# Reshaping a minibinder interface

The target is a nucleotidyltransferase family protein from Sulfurimonas sp.

Target sequence: MKNRKYGSTKNLSLAELKNKIDSLSYIKTAFLFGSRASGETHAKSDYDFAFEMEKLPEEHWGMQAKAWMDVCDVLGVKEYDVDIIDLSSADSYLKRAIAQNYILLKGDKSDISQLLG

Starting binder: QDDVEKVLLELVREIKDYRPDDFEEIAKRFMSNEAFRNLGISVPYIELIIRMILKNVQDSNYSDEEIVEEAMEILFGGRKRFRARLLRRRR

A model of the two together, with the target as the first chain:
């Protein structure tokens, strides 16, 4: 019988997600989407986040990979348990999919239609 | 996929041996590999893999093979995630 490398993805409460994401000051707006936003989670369900981020001038590689590593660090999850969408480069198809079902983790509700529209 | 795993193992060992300072040079060589070009891997995924390798090669509790397995899970773990991104780009 084959041993799996990874088990169940860590479950974090909404309050914990908001608190941890808030600690990353360069993230201006954060959406949780996908199965964890709909409440249809499985043992291996990913955390799907979409971020509006401030561009840090010292960051040569772009913000998506930085945010991915930072989010995993503050949440205590592995990189393969998380997916990060950078809203500044997301296409309209992806934005519409997020808009169908999301939870606002950080940011101003008045900005949502512009960010996801 | 076996070719990707081989290249990742070589990359992990190179980073351990040389401790390179220039991530852009590593990324360019990684992206020039035919196995990775054929996957259509975006730059953020390559950046994530390199950052994960750098983080973990300093931890003596991880073997080279364990680090490669984490990189493979980023690329191919939950195949639906990775394939969905590729297929979405073709719509």
């Amino acid at each position: 019988m084959k041993n799996r490398k990874y088990g169940s993805t860590k479950n974090l409460s909404l309050a914990e997600l908001k608190n941890k994401i808030d600690s990353l000051s360069y993230i201006k707006t954060a959406f949780l989407f996908g199965s964890r936003a709909s409440g249809e989670t499985h043992a291996k369900s990913d955390y799907d986040f979409a971020f509006e981020m401030e561009k840090l001038p010292e960051e040569h590689w772009g913000m998506q990979a930085k945010a991915w590593m930072d989010v995993c660090d503050v949440l205590g999850v592995k990189e393969y348990d998380v997916d990060i969408i950078d809203l500044s480069s997301a296409d309209s198809y992806l934005k519409r999919a997020i808009a169908q079902n999301y939870i606002l983790l950080k940011g101003d509700k008045s900005d949502i239609s512009q960010l996801l529209g | 996929q076996d070719d990707v795993e081989k290249v990742l193992l070589e990359l992990v060992r190179e980073i351990k041996d040389y401790r390179p300072d220039d991530f852009e040079e590593i990324a360019k060589r990684f992206m020039s590999n035919e196995a990775f070009r054929n996957l259509g891997i975006s730059v953020p995924y390559i950046e994530l893999i390199i950052r994960m390798i750098l983080k973990n090669v300093q931890d003596s509790n991880y073997s080279d093979e364990e680090i490669v397995e984490e990189a493979m899970e980023i690329l191919f773990g939950g195949r639906k995630r990775f394939r969905a991104r590729l297929l979405r780009r073709r719509r």

All structures and outcomes here are computed predictions, not measurements.

## Mutant 1

Problem: The starting binder, our first incumbent, has no reliable pose. Claim: with E47W (helix 4) and E70V (helix 5), predicted binding stays about equal. True or false?

Solution: False; it is worse. Neither design docks convincingly, so contacts cannot explain why.

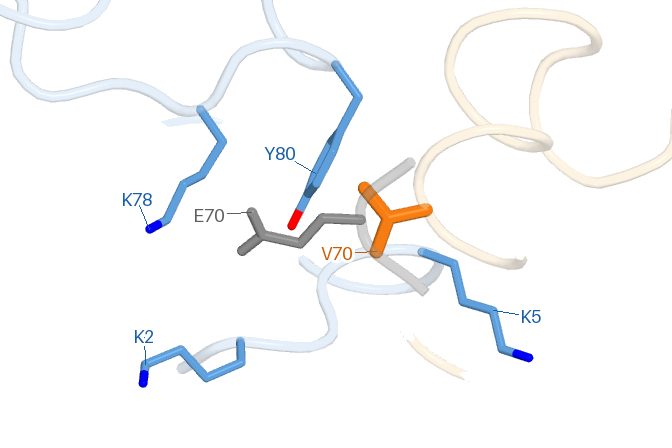
E70V near target K2, K5, K78 and Y80, with the old side chain gray, the new one orange and target residues blue. Here and below, any dashes link polar atoms that lie close in one sampled model; a bond that most other predictions lack is treated as absent in the text.

## Mutant 2

Problem: Evaluate how E47M (helix 4) and E73A (helix 5) affect the binder.

Solution: The mutant probably underperforms the incumbent. Two acidic side chains become nonpolar, but the binder's placement remains uncertain.

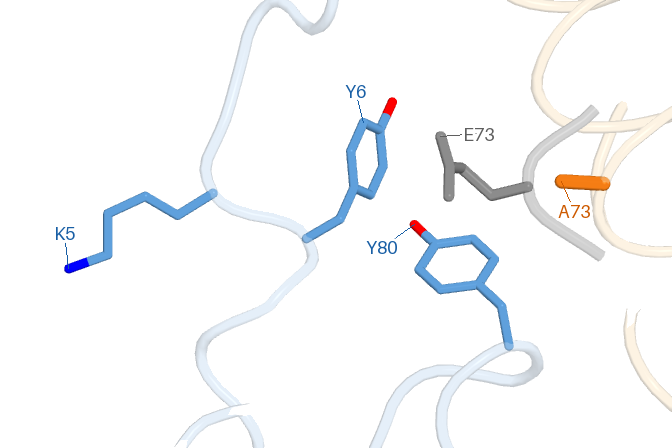
E73A near target K5, Y6 and Y80.

## Mutant 3

Problem: Tag the binder carrying L48F (helix 4) and R81Q (helix 5): better, worse or tie.

Solution: Worse, by prediction. Again there is no trustworthy interface to interpret.

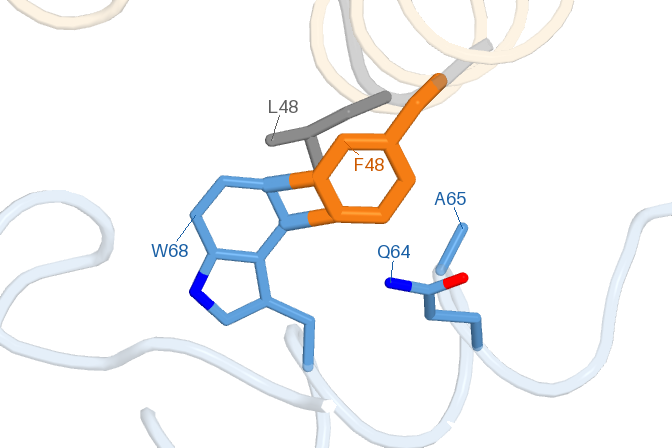
L48F near target Q64, A65 and W68, with the old binder overlaid on the new pose.

## Mutant 4

Problem: Is the binder's helix 4 replacement L48V harmful or helpful to the modelled complex?

Solution: Helpful, and this becomes the incumbent. A definite pose emerges, with V48 against target A65, W68 and E79. The shorter valine may let the helix settle onto this partly nonpolar surface.

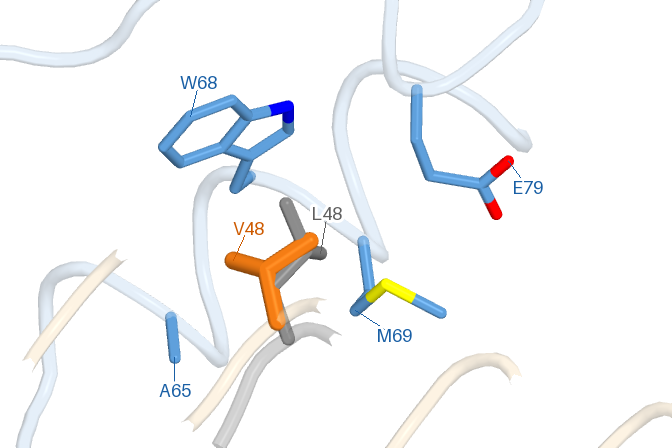
L48V near target A65, W68, M69 and E79.

## Mutant 5

Problem: Binder R79 (helix 5) grazes target K44, S45 and D46. Is predicted binding better, worse or the same with R79Q?

Solution: About the same, so the incumbent stays. Glutamine finds no lasting partner, suggesting that those glancing contacts contribute little.

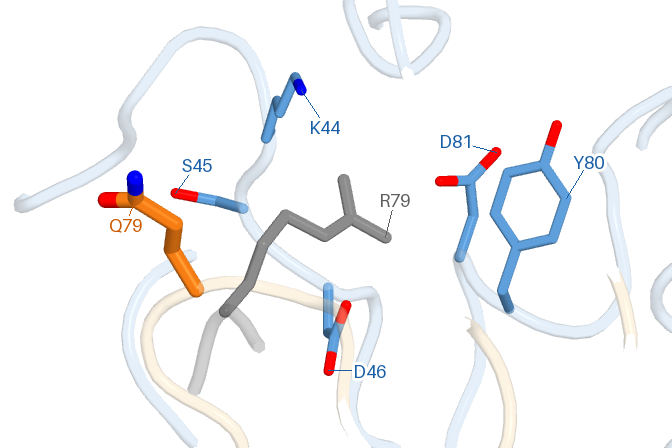
R79Q near target K44, S45 and D46.

## Mutant 6

Problem: Binder K55 (helix 4) lies against target M69 and forms salt bridges with D73 and E79. Binder R81 (helix 5) pairs with target D46 and hydrogen-bonds to the Y80 and V82 backbone. Claim: K55D with R81E leaves predicted binding about equal. True or false?

Solution: False; it is far worse, and the pose becomes unreliable. Both replacements aim negative charge at acidic residues, so repulsion is plausible at either site.

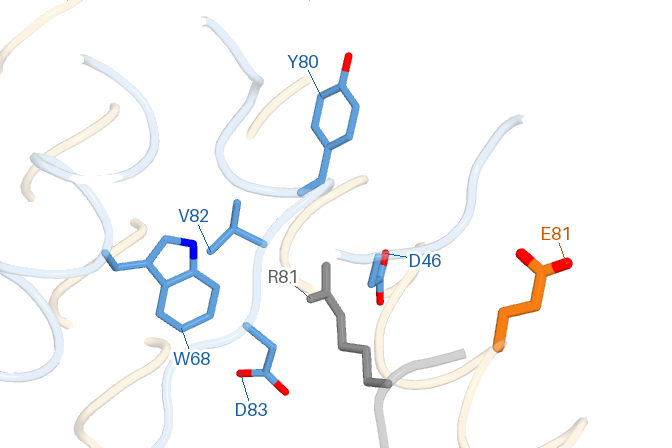
R81E overlaid on the earlier pose, near target D46, Y80, V82 and D83.

## Mutant 7

Problem: On helix 4, binder R51 pairs with target E59 and touches W61 and M69, while binder K55 meets target M69, D73 and E79. Evaluate R51M with K55Y.

Solution: The mutant probably falls far below the incumbent. No dependable pose remains. Losing positive charge beside target acids may be responsible, but the two effects cannot be separated.

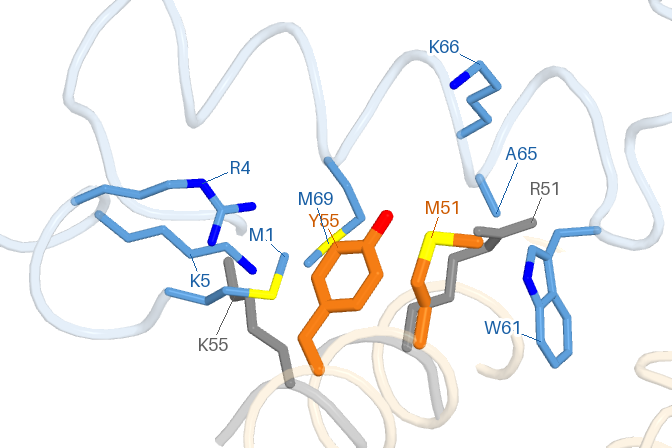
R51M and K55Y near target R4, W61, A65 and M69.

## Mutant 8

Problem: Binder E73 (helix 5) rests against target Y80. Tag E73F: better, worse or tie.

Solution: Worse in the prediction. Phenylalanine touches both target Y6 and Y80, while binder R90 loses its packing against target Y93. Extra aromatic contact does not ensure improvement, and the cause is unclear.

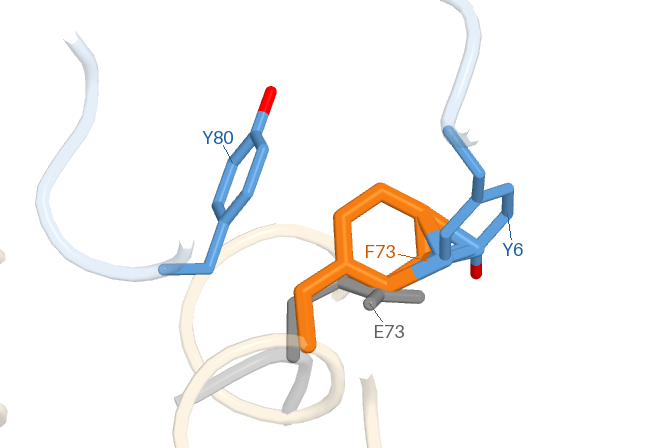
E73F near target Y6 and Y80.

## Mutant 9

Problem: Binder E47 (helix 4) touches target W61 and A65; binder F82 (helix 5) nestles among target F33, L94 and A97. Is E47R with F82S harmful or helpful?

Solution: Very harmful to the predicted complex, which loses its defined pose. Serine probably cannot fill the hydrophobic patch, though the charge reversal may also contribute.

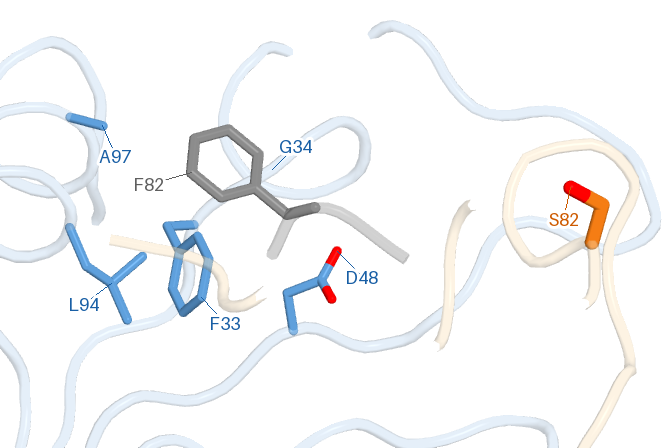
F82S overlaid on the earlier pose, near target F33, L94 and A97.

## Mutant 10

Problem: Binder I74 (helix 5) packs against target E79 and Y80. Is I74S expected to bind better, worse or the same?

Solution: Worse. Serine only brushes those residues, and the binder shifts, gaining some packing elsewhere but losing polar links to target K78, E79 and D83. Isoleucine's nonpolar bulk likely helps seat the helix.

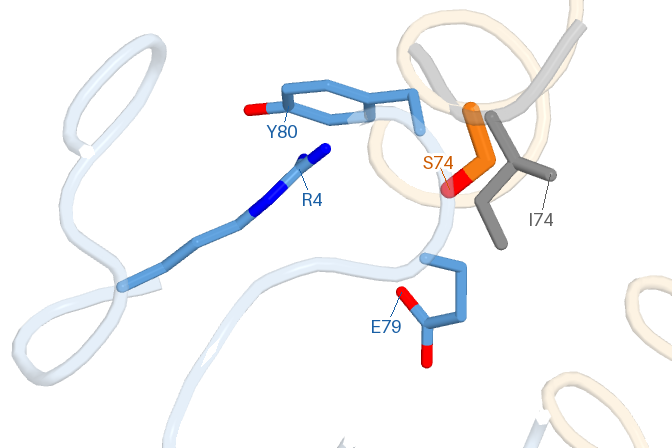
I74S near target R4, E79 and Y80, with the old binder overlaid on the new pose.

## Mutant 11

Problem: Binder E47 still meets target W61 and A65, and binder F82 meets target F33, L94 and A97. Claim: E47K with F82R matches the incumbent's predicted binding. True or false?

Solution: False; it is worse, with no convincing pose. A charged arginine plausibly suits the hydrophobic patch poorly, although E47K could share the blame.

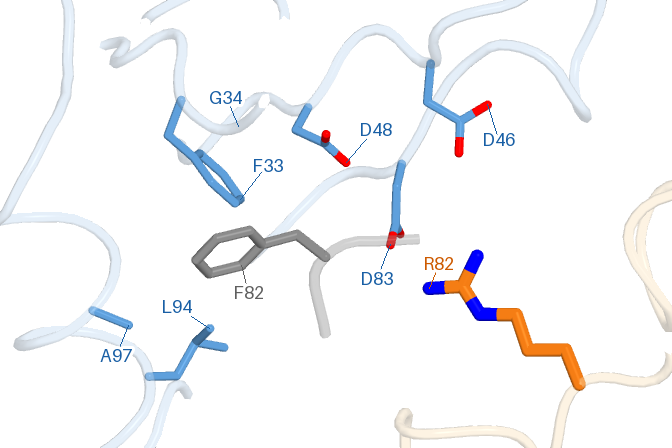
F82R overlaid on the earlier pose, near target F33, L94 and A97.

## Mutant 12

Problem: Binder L86 (helix 5) contacts target Y93, L94 and A97. Binder loop residue R90 pairs with target D91 and touches Y93. Evaluate L86F with R90K.

Solution: It probably matches the incumbent, which stays. In a shifted pose, F86 skims target L94 and binder K90 has no stable partner. These contacts near the binder's tail appear dispensable.

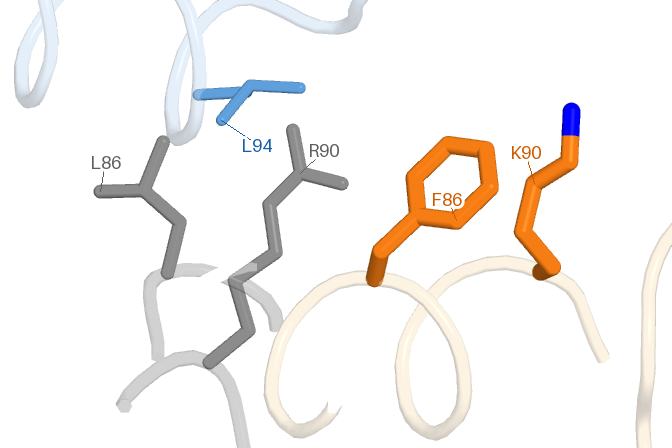
L86F and R90K with target L94, the old binder overlaid on the new pose.

## Mutant 13

Problem: In the binder's loops, D59 has no persistent contact, while R90 meets target D91 and Y93. Tag D59G with R90V: better, worse or tie.

Solution: A predicted tie, so neither is kept. Valine still touches target Y93, and the lost salt bridge seems to matter little.

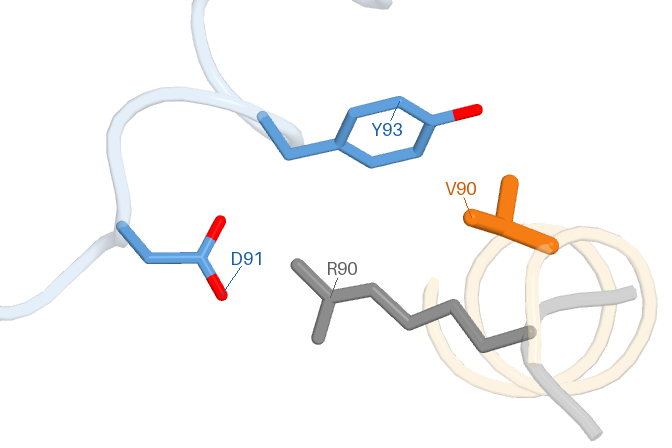
R90V near target D91 and Y93.

## Mutant 14

Problem: Binder K55 engages target M69, D73 and E79; binder E66 (helix 5) just reaches target K2. Is K55Y with E66W harmful or helpful?

Solution: Very harmful in the model, leaving the pose unresolved. Every mutant lacking K55 has fared much worse, which implicates its salt bridges, although each carries a second replacement.

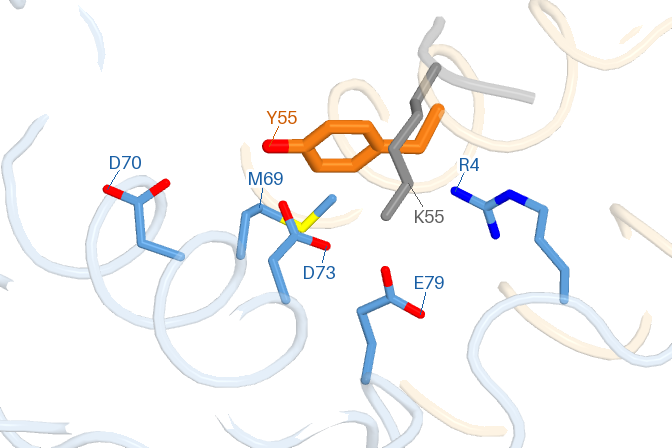
K55Y overlaid on the earlier pose, near target M69, D73 and E79.

## Mutant 15

Problem: Binder R51 pairs with target E59 and lies on W61 and M69; binder G77 (helix 5) has no regular partner. Is predicted binding better, worse or the same with R51L and G77K?

Solution: Better, and both join L48V in the incumbent. Leucine retains the contacts with target W61 and M69. Lysine pairs with target D46, hydrogen-bonds to the Y80 and V82 backbone, and touches Y80 and D83. The pose moves, drawing binder F82 away from target F33 and A97. Either a nonpolar match at position 51 or charge pairing at 77 could explain the gain.

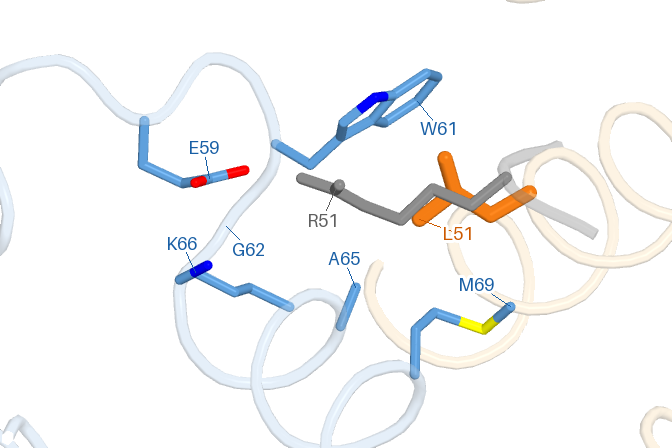
R51L near target E59, W61 and M69.

## Mutant 16

Problem: Binder R81 now forms salt bridges with target D46, D48 and D83. Claim: R81Q and the incumbent are predicted to bind about equally. True or false?

Solution: True, and the incumbent stays. Glutamine holds no lasting contact, while a shift brings binder L51 onto target A65. That packing, or the nearby binder K77, may offset the lost charge.

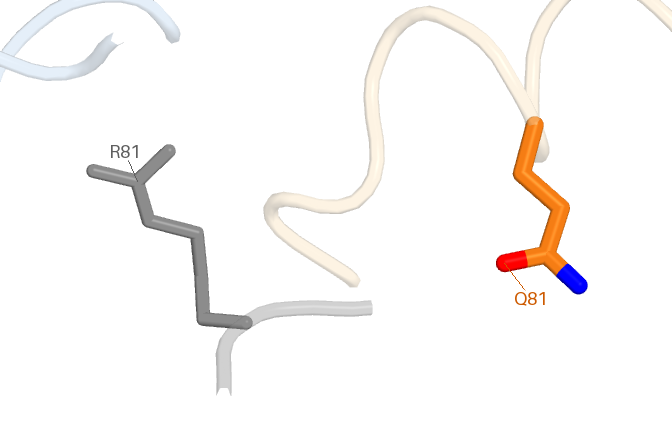
R81Q, with the old binder overlaid on the new pose and no target residue near enough to draw.

## Mutant 17

Problem: Binder Y45 (helix 4) leans on target W68 and hydrogen-bonds to D83. Evaluate Y45F.

Solution: It probably underperforms the incumbent by a wide margin. The ring still meets target W68, but the hydrogen bond disappears. The binder moves, and its E47 and M52 lose contacts while others form. The hydroxyl may help hold this particular pose.

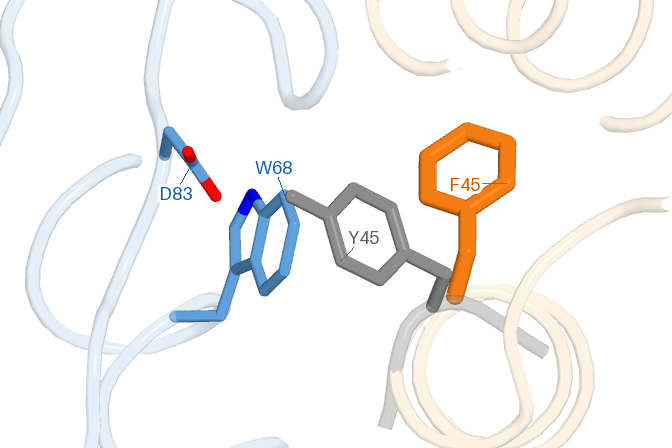
Y45F near target W68 and D83.

## Mutant 18

Problem: Binder P44 (helix 4) touches target Q64; binder G78 (helix 5) makes no consistent contact. Tag P44I with G78F: better, worse or tie.

Solution: Better, by a large predicted margin, and both are kept. Isoleucine covers target Q64, A65 and W68, while phenylalanine meets target W68, E79 and Y80. As the pose adjusts, binder K28 and M31 reach target H60 and W61, respectively. Enclosing target W68 probably outweighs losses that include binder Y45's hydrogen bond, though neither replacement is tested alone.

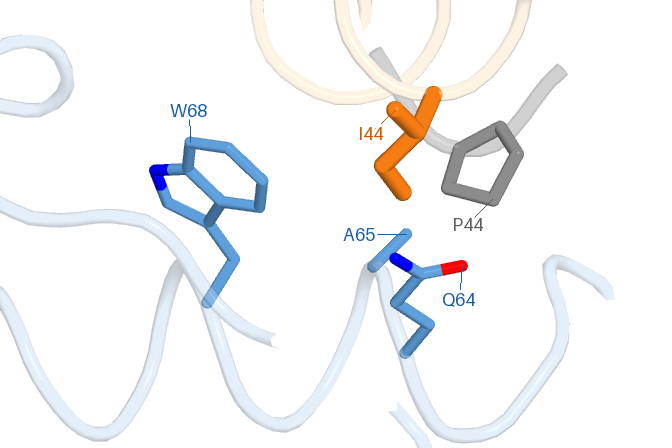
P44I near target Q64, A65 and W68.

## What this target wants

The best design carries P44I, L48V, R51L, G77K and G78F. It has a confident pose and is predicted to bind far better than the start.

Final binder: QDDVEKVLLELVREIKDYRPDDFEEIAKRFMSNEAFRNLGISVIYIEVIILMILKNVQDSNYSDEEIVEEAMEILFKFRKRFRARLLRRRR

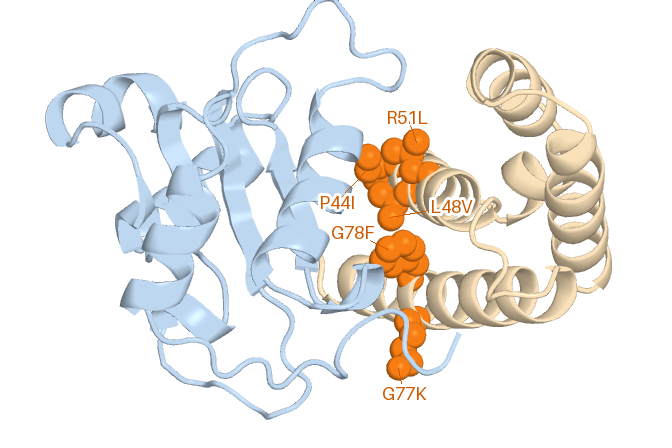
The final complex, with the target pale blue, the binder pale orange and side chains that differ from the start as orange spheres.

The predictions favor nonpolar packing from binder helices 4 and 5 across target W61, A65, W68, M69 and Y80. Single replacements support a compact valine at binder position 48, isoleucine over serine at 74, and tyrosine over phenylalanine at 45, although that tyrosine's hydrogen bond is absent from the final pose. Hydrophobic I44, L51 and F78 have support only from paired replacements.

Around this core, the predictions favor positive charge facing target acids, especially binder K55 beside target D73. Binder R81 and R85 serve the target's D46, D48 and D83 cluster, though R81 is replaceable in an earlier design containing K77.

The same predictions argue against placing acids opposite those target acids and, less cleanly, against replacing binder E47 or making F82 polar. The changes tried at binder positions 59, 79, 86 and 90 offer little predicted benefit.